User: Which surface of the target does this nanobody cover? The target is a probable lipoprotein from Flavobacterium, possibly just one domain of it.

Target: MKKISLFLVLFILVSCKSGQESKSNVELTSKKEVLFNDYAFEITKILSDSRCPEGTNCIWAGELVIEVSVWQEHKLIESSVLTFSQKTREENLAWFSKFLPKDKTLQSILISPNKTDKTLLLKDYKLKLVIIP

Starting nanobody: QVQLQESGGGSVQPGGSLTLSCAASGYTFSLYTMGWFRQAPGKENEGVAAILASTGRTTYADSVKGRFTISRDNAKDTVYLRMNSLKPEDTAIYYCASARGDSFALSAFAYWGQGTQVTVSS

Backbone model:
Amino acid sequence: MKKISLFLVLFILVSCKSGQESKSNVELTSKKEVLFNDYAFEITKILSDSRCPEGTNCIWAGELVIEVSVWQEHKLIESSVLTFSQKTREENLAWFSKFLPKDKTLQSILISPNKTDKTLLLKDYKLKLVIIP
Amino acid sequence: QVQLQESGGGSVQPGGSLTLSCAASGYTFSLYTMGWFRQAPGKENEGVAAILASTGRTTYADSVKGRFTISRDNAKDTVYLRMNSLKPEDTAIYYCASARGDSFALSAFAYWGQGTQVTVSS
């Protein structure tokens, strides 16, 4: 007597929301501009920029130290000195996250331009806030 | 003409202390990042400590952190290196150097002193 064993392989098609993105990139500059939640941000000073210039050998990695002002409805909320180095990544993410909508996550902060042998002015600096839903 | 002149080197036993000085002339000292470098016999030049022009922030080689302190006196155009808890491996010729602005690039250190010997002998 032969018993037929039927292996039913059920493939559950899971609908992927393939349309979900879109991380957003928000730029912080020396111009006071609203970025989210009616907060406006402004780089007010470059206190120090000791980052390693492109194409050079550096003894130490260095850092960027800036002053940032935060405004809401034309009123100064906070002015803070931020240091950008390998050691300060989590601290900086936490500081900016205070101003994010609750449903957003700050993934990274990118500094531009890279340092070169040319002098950078306050107006040249940009911080790109990379935000994911 | 830019001149950097180190002083304060000498011989000391392990665990001892020395303070090096570097007097600068011929430029506006406060605009320059100052660094201390060292070269042991048969070894490459290495950065020991630096102090930024703009903010006075300091940085150190890992091998000297907690033992060495860099400082500057812009009124005297002088940078110092206080060295505590000296070890035989700190034996080297110590050089001061200066770079315009805020830079840790080796190529940016354009002006160098003649060096001062530090010997830590057991």
């Amino acid at each position: 007597m032969k018993k037929i064993s039927l292996f039913l392989v059920l493939f559950i098609l899971v609908s992927c929301k393939s349309g979900q993105e879109s991380k957003s990139n928000v730029e912080l500059t020396s111009k006071k501009e609203v970025l989210f939640n009616d907060y406006a941000f402004e780089i007010t000073k470059i206190l120090s920029d000791s980052r390693c210039p492109e194409g050079t050998n550096c003894i130490w990695a260095g850092e960027l130290v800036i002053e940032v002002s935060v405004w809401q409805e034309h009123k100064l909320i906070e002015s803070s000195v931020l240091t950008f180095s390998q050691k300060t990544r989590e601290e900086n993410l936490a500081w900016f996250s205070k101003f994010l909508p609750k449903d957003k996550t700050l993934q990274s902060i990118l500094i531009s331009p890279n340092k070169t042998d040319k002098t950078l002015l306050l107006k040249d600096y940009k911080l790109k806030l990379v935000i994911i839903p | 003409q830019v001149q950097l002149q180190e002083s304060g080197g000498g011989s000391v036993q392990p665990g001892g202390s020395l303070t090096l000085s570097c007097a600068a002339s011929g430029y506006t000292f406060s605009l320059y990042t100052m660094g201390w470098f060292r070269q042991a016999p048969g070894k490459e030049n290495e950065g020991v400590a630096a102090i930024l022009a703009s903010t006075g922030r300091t940085t150190y080689a890992d091998s000297v952190k907690g033992r060495f302190t860099i400082s500057r006196d812009n009124a005297k155009d002088t940078v110092y290196l206080r060295m505590n808890s000296l070890k035989p491996e700190d034996t080297a010729i110590y050089y001061c150097a200066s770079a315009r602005g805020d830079s840790f690039a080796l190529s940016a250190f354009a002006y160098w002193g003649q060096g001062t010997q530090v010997t830590v002998s057991s």

Reply: It covers a stretch from the target's Leu47 to Glu63, which begins in a strand and continues as a loop carrying Ser50, Asn57, Ile59 and Trp60. The target's Lys87 and Lys115 lie nearby. The nanobody meets this surface with CDR2, CDR3 and some framework residues, numbered sequentially along the chain rather than by an antibody scheme. All structures and binding effects here are predicted, not measured. Each design is compared with the baseline, the best one so far.

User: The binder's Leu52, in CDR2, rests against the target's Ser50. Should L52D go into the affinity-maturation round?

Reply: No; it is predicted to undermine binding severely. No reliable pose emerges, so the new contacts are unknown. A likely reason is that aspartate puts a charge in a sheltered spot, where shedding its water is costly.

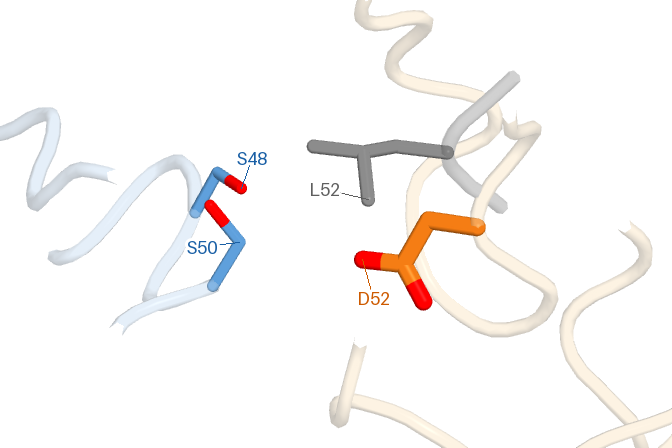
L52D beside the target's Ser48 and Ser50, with the old side chain in gray, the new one in orange and target residues in blue. Dashes in these pictures mark polar contacts in a single prediction; the text counts only contacts that most of the models share.

User: The binder's Asp102, in CDR3, hydrogen-bonds to the target's Ser48, touches Ser50 and makes a backbone hydrogen bond with Lys115. Is the D102E variant worse at binding than the baseline?

Reply: Yes, it is predicted to be worse, and its placement is uncertain. Glutamate keeps the charge but adds a carbon, which may carry the acid group past the position that suits the target's serines.

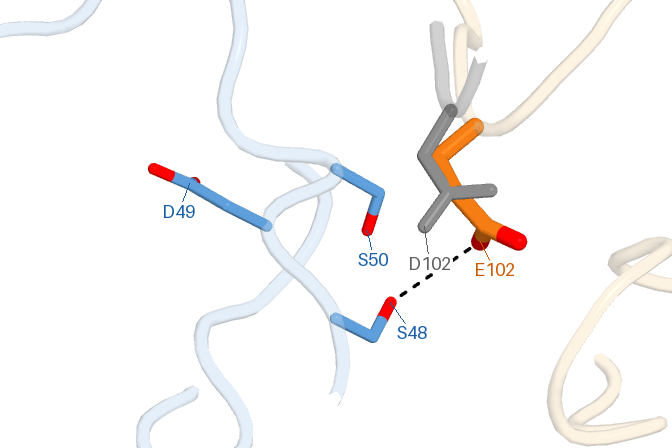
D102E with the target's Ser48, Asp49 and Ser50.

User: The binder's Leu106, also in CDR3, lies against the target's Ile59 and shares a backbone hydrogen bond with Asn57. Does L106D help or hurt?

Reply: Neither, by the prediction, so leucine stays. Aspartate keeps the backbone bond and leans on the target's Asn57 instead of Ile59. That bond needs no particular side chain, which may explain the tolerance.

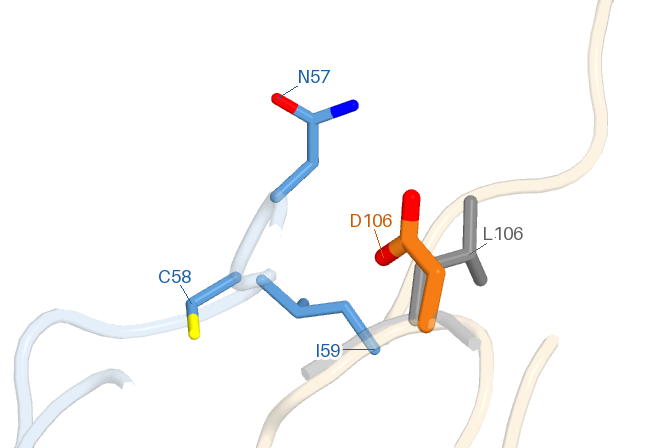
L106D with the target's Asn57, Cys58 and Ile59.

User: The binder's Phe104, in CDR3, nestles against the target's Ser50, Trp60 and Gly62, and its backbone hydrogen-bonds to that of Ile59. Is F104L tolerated without loss of affinity?

Reply: No, predicted affinity is lost, and the binder has no dependable pose. Leucine is still hydrophobic, but it probably cannot cover this patch as a broad, flat ring does.

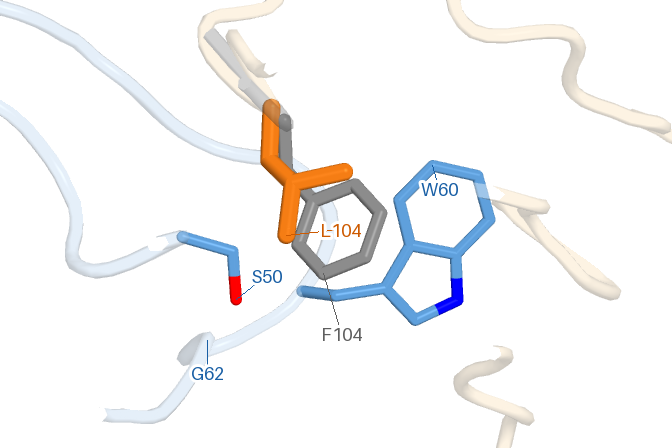
F104L with the target's Ser50, Trp60 and Gly62.

User: What does F104I, replacing that same ring beside the target's Trp60, do to binding?

Reply: It greatly weakens predicted binding, leaving the geometry of the complex unresolved. Isoleucine also lacks a ring, and its branch close to the backbone may crowd the pairing with the target's Ile59.

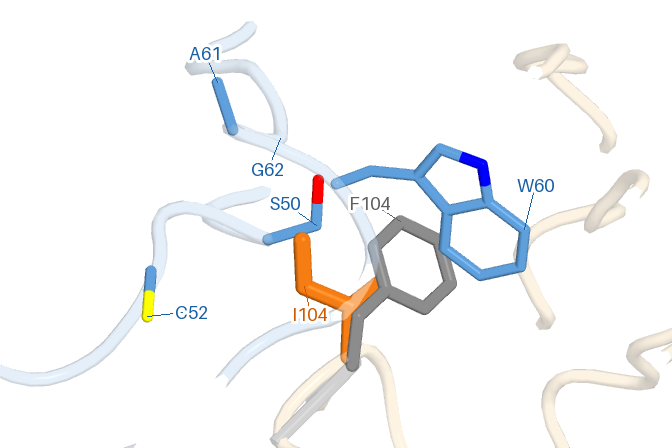
F104I with the target's Ser50, Cys52, Trp60, Ala61 and Gly62.

User: Next to that phenylalanine, the binder's Ala105 only grazes the target's Thr56, Asn57 and Cys58. After F104K and A105I together, does the binder attach better than before?

Reply: No, it is expected to attach far less well, and no convincing pose is found. Lysine swaps the ring for a flexible, charged chain, while isoleucine adds bulk next to the target's loop. Either could contribute, and this design cannot separate them.

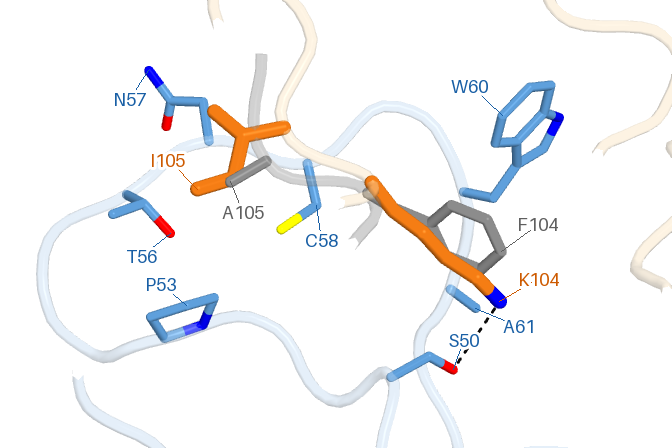
F104K and A105I with the target's Ser50, Pro53, Thr56, Asn57, Cys58, Trp60 and Ala61.

User: F104G alone removes the side chain lying against the target's Ser50, Trp60 and Gly62. Should it go into the maturation round?

Reply: No; it seems to undermine predicted binding badly, with no trustworthy placement. Glycine could in principle keep the backbone bond, but it presumably leaves a gap and makes CDR3 floppier.

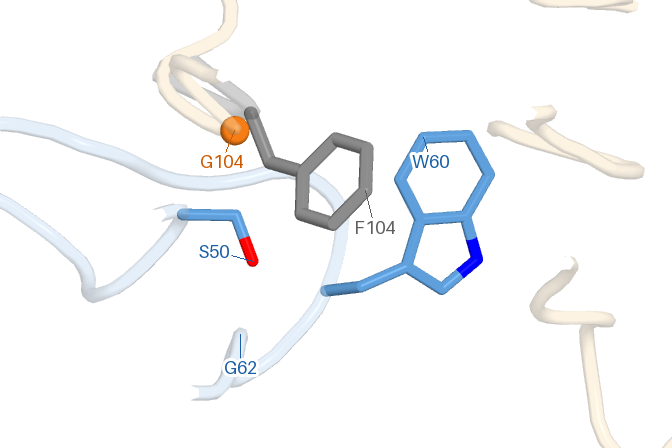
F104G with the target's Ser50, Trp60 and Gly62.

User: The binder's Thr55, in CDR2, touches the target's Leu47. Is the T55Q variant worse at binding than the baseline?

Reply: No, it is predicted to be better, and T55Q joins the baseline. Glutamine still lies against the target's Leu47, and the binder's Ser54 now rests on the target's Ser48. The longer side chain may let this edge of CDR2 settle more snugly, though the contact change is modest.

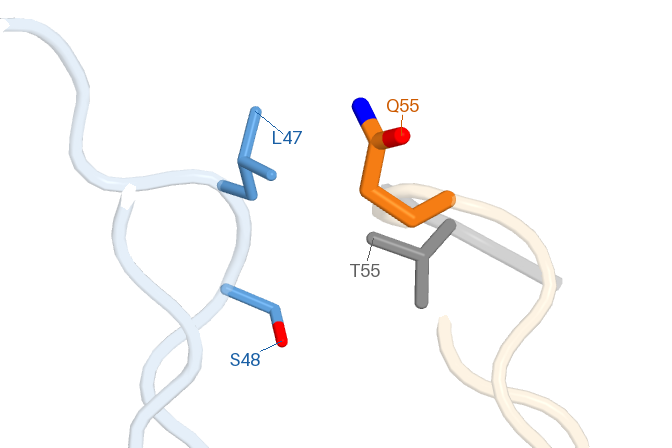
T55Q with the target's Leu47 and Ser48.

User: In this baseline, the binder's Asp102 touches the target's Ser50 and keeps its backbone hydrogen bond with Lys115. Does D102K help or hurt?

Reply: It hurts predicted binding a great deal, and the pose becomes unreliable. Lysine is much longer and brings a positive charge near the target's Lys115. Since glutamate also fares poorly, both length and charge probably matter.

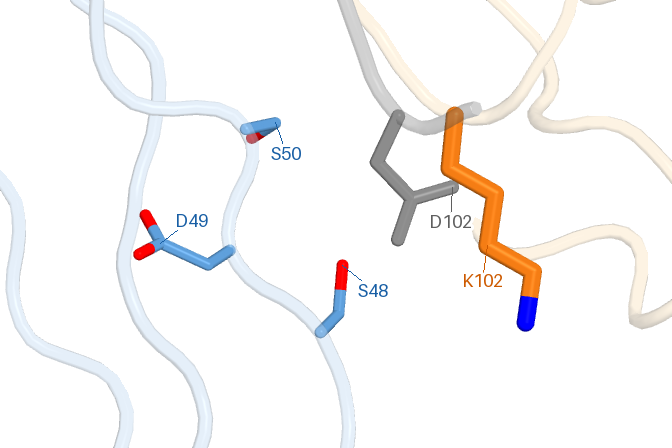
D102K with the target's Ser48, Asp49 and Ser50.

User: The binder's Phe104 still meets the target's Ser50, Trp60 and Gly62 and pairs with the Ile59 backbone. Is F104Y tolerated without loss of affinity?

Reply: Yes, and predicted affinity even improves, so F104Y is carried forward with T55Q. Tyrosine keeps all those contacts, supporting the idea that the site wants an aromatic ring. Its hydroxyl gains no evident hydrogen bond to the target, so the contacts don't explain its advantage over phenylalanine.

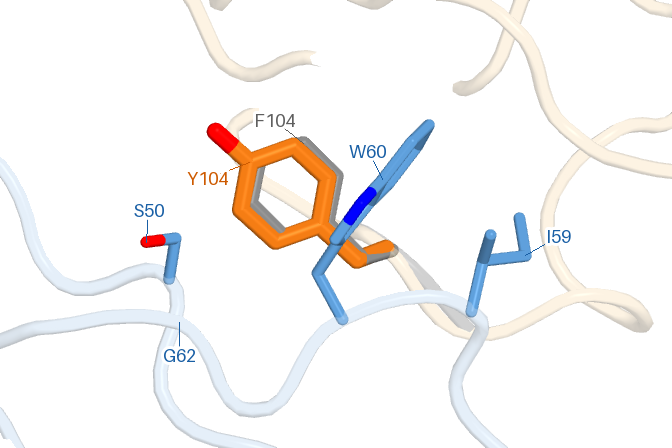
F104Y with the target's Ser50, Ile59, Trp60 and Gly62.

User: The binder's Arg57, in CDR2, forms a salt bridge with the target's Glu63, touches Val65 and hydrogen-bonds to Thr83. What does R57K do to binding?

Reply: Nothing notable; predicted binding holds steady, and arginine stays. Lysine keeps the salt bridge but loses the target's Val65 and Thr83, suggesting that the charge pairing matters more than those extra contacts.

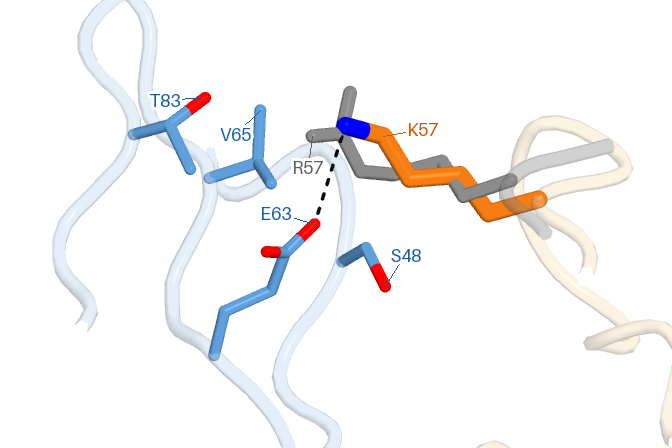
R57K with the target's Ser48, Glu63, Val65 and Thr83.

User: The binder's Ser54 rests on the target's Ser48, while its Tyr104 covers the target's Ser50, Trp60 and Gly62 and bonds to the Ile59 backbone. After S54D and Y104R, does the binder attach better?

Reply: No, it is predicted to attach much less well, without a credible pose. Losing the ring fits the earlier pattern at position 104, but the new aspartate may also be unwelcome beside the target's strand. Neither substitution is tested alone.

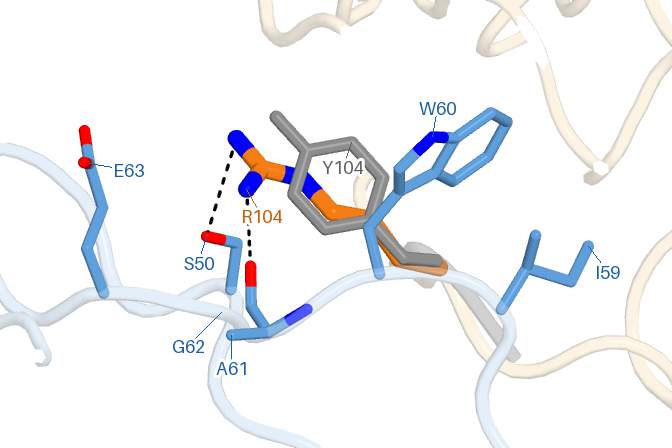
Y104R with the target's Ser50, Ile59, Trp60, Ala61, Gly62 and Glu63.

User: The binder's Thr59, in CDR2, touches the target's Trp60, and its Leu106 now makes only the backbone bond with the target's Asn57. Should T59E and L106Y go into the maturation round?

Reply: Yes; together they seem to boost predicted binding, and both enter the baseline. Glutamate keeps the contact with the target's Trp60. Tyrosine retains the backbone bond and spreads across the target's Asn57, Cys58 and Ile59, while the binder's Arg57 also presses against the target's Glu63. Wider coverage of the loop is a plausible reason, but the credit cannot be assigned to either substitution alone.

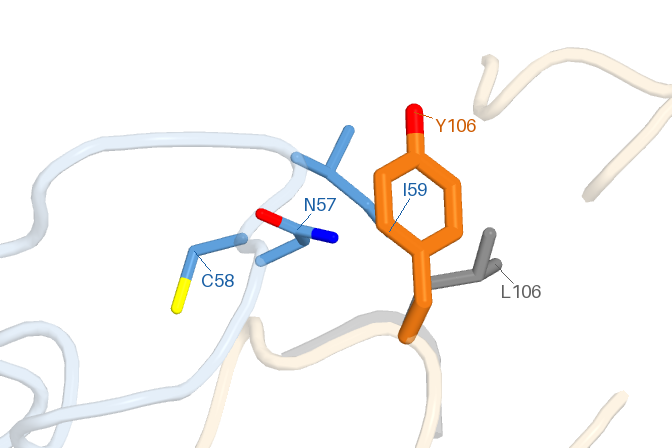
L106Y with the target's Asn57, Cys58 and Ile59.

User: Here the binder's Asp102 again hydrogen-bonds to the target's Ser48, alongside its contacts with Ser50 and Lys115. Is the D102G variant worse at binding than the baseline?

Reply: Yes, the prediction is worse. Glycine only brushes the target's Asp49, Ser50 and Lys115. The binder's Ser54 trades close packing for a hydrogen bond with the target's Ser48, and its Ser103 meets the target's Pro53, but these shifts apparently don't compensate. With longer side chains and glycine both losing ground, aspartate seems to have the reach and polarity that fit.

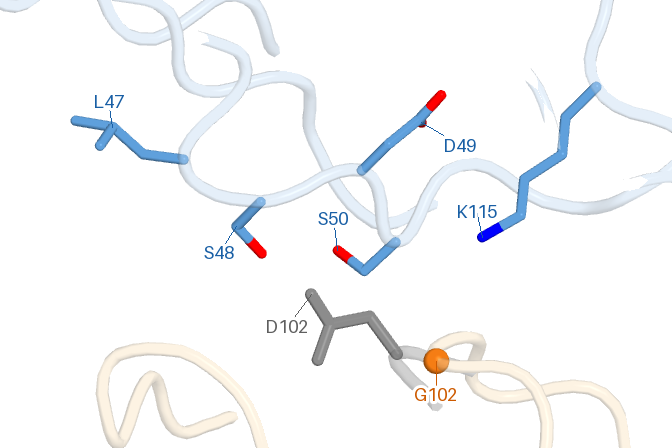
D102G with the target's Leu47, Ser48, Asp49, Ser50 and Lys115.

User: The binder's Leu52 and Ser54 sit against the target's Ser50 and Ser48, respectively. Do L52N and S54N together help or hurt?

Reply: They hurt predicted binding severely. The binder's Asn52 hydrogen-bonds to the target's Ser48 instead of resting on Ser50, and its Asn54 scarcely reaches the target's Leu47 and Ser48. The binder's Asp102 loses its hydrogen bonds with the target's Ser48 and Lys115. Its Ser103 gains contact with the target's Pro53, but its Glu59 comes close to the like-charged Glu63 of the target. One new hydrogen bond seems a poor trade for this rearrangement. The result echoes L52D, although S54N may share the blame.

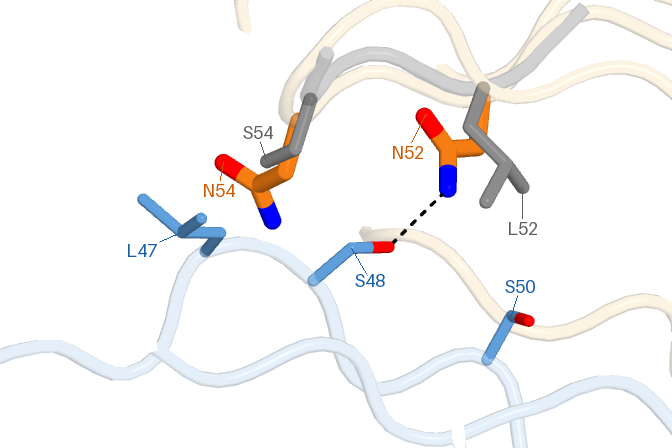
L52N and S54N with the target's Leu47, Ser48 and Ser50.

User: Which design is best overall?

Reply: The one carrying T55Q, T59E, F104Y and L106Y. It is predicted to bind far better than the starting nanobody, and its interface is modelled with confidence.

Final nanobody: QVQLQESGGGSVQPGGSLTLSCAASGYTFSLYTMGWFRQAPGKENEGVAAILASQGRTEYADSVKGRFTISRDNAKDTVYLRMNSLKPEDTAIYYCASARGDSYAYSAFAYWGQGTQVTVSS

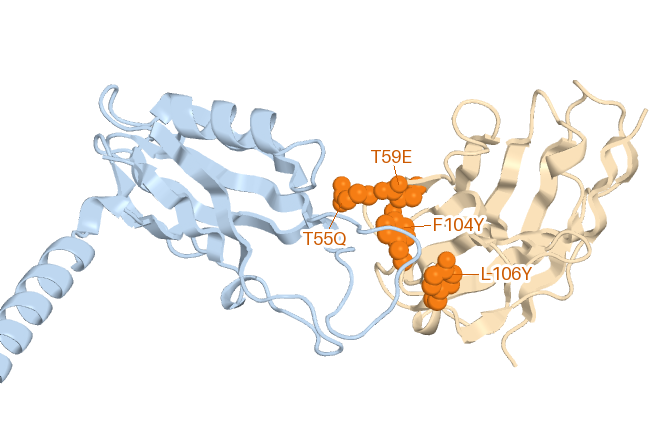
The whole final complex, with the target in pale blue, the binder in pale orange and side chains that differ from the start as orange spheres.

User: What does this target want from a binder?

Reply: The predictions favor an aromatic ring at binder position 104, preferably tyrosine, against the target's Ser50, Trp60 and Gly62. They also favor the binder's short, acidic Asp102 near the target's Ser48 and Lys115, and its nonpolar Leu52 against the target's Ser50. Backbone hydrogen bonds from binder positions 104 and 106 hold the target's Ile59 and Asn57, with support from the binder's untested Phe37, Ala50 and Tyr60 around the target's Ile59 and Trp60.

Around that core, the binder's Gln55 is favored beside the target's Leu47, and its Glu59 and Tyr106 are favored as a pair. Arginine and lysine serve about equally at binder position 57, opposite the target's Glu63.

The predictions argue against losing the ring at binder position 104, lengthening or removing the side chain at 102, and placing aspartate at 52. Changes to the binder's Ser54 and Ala105 appear only in unfavorable pairs, so their own effects remain open.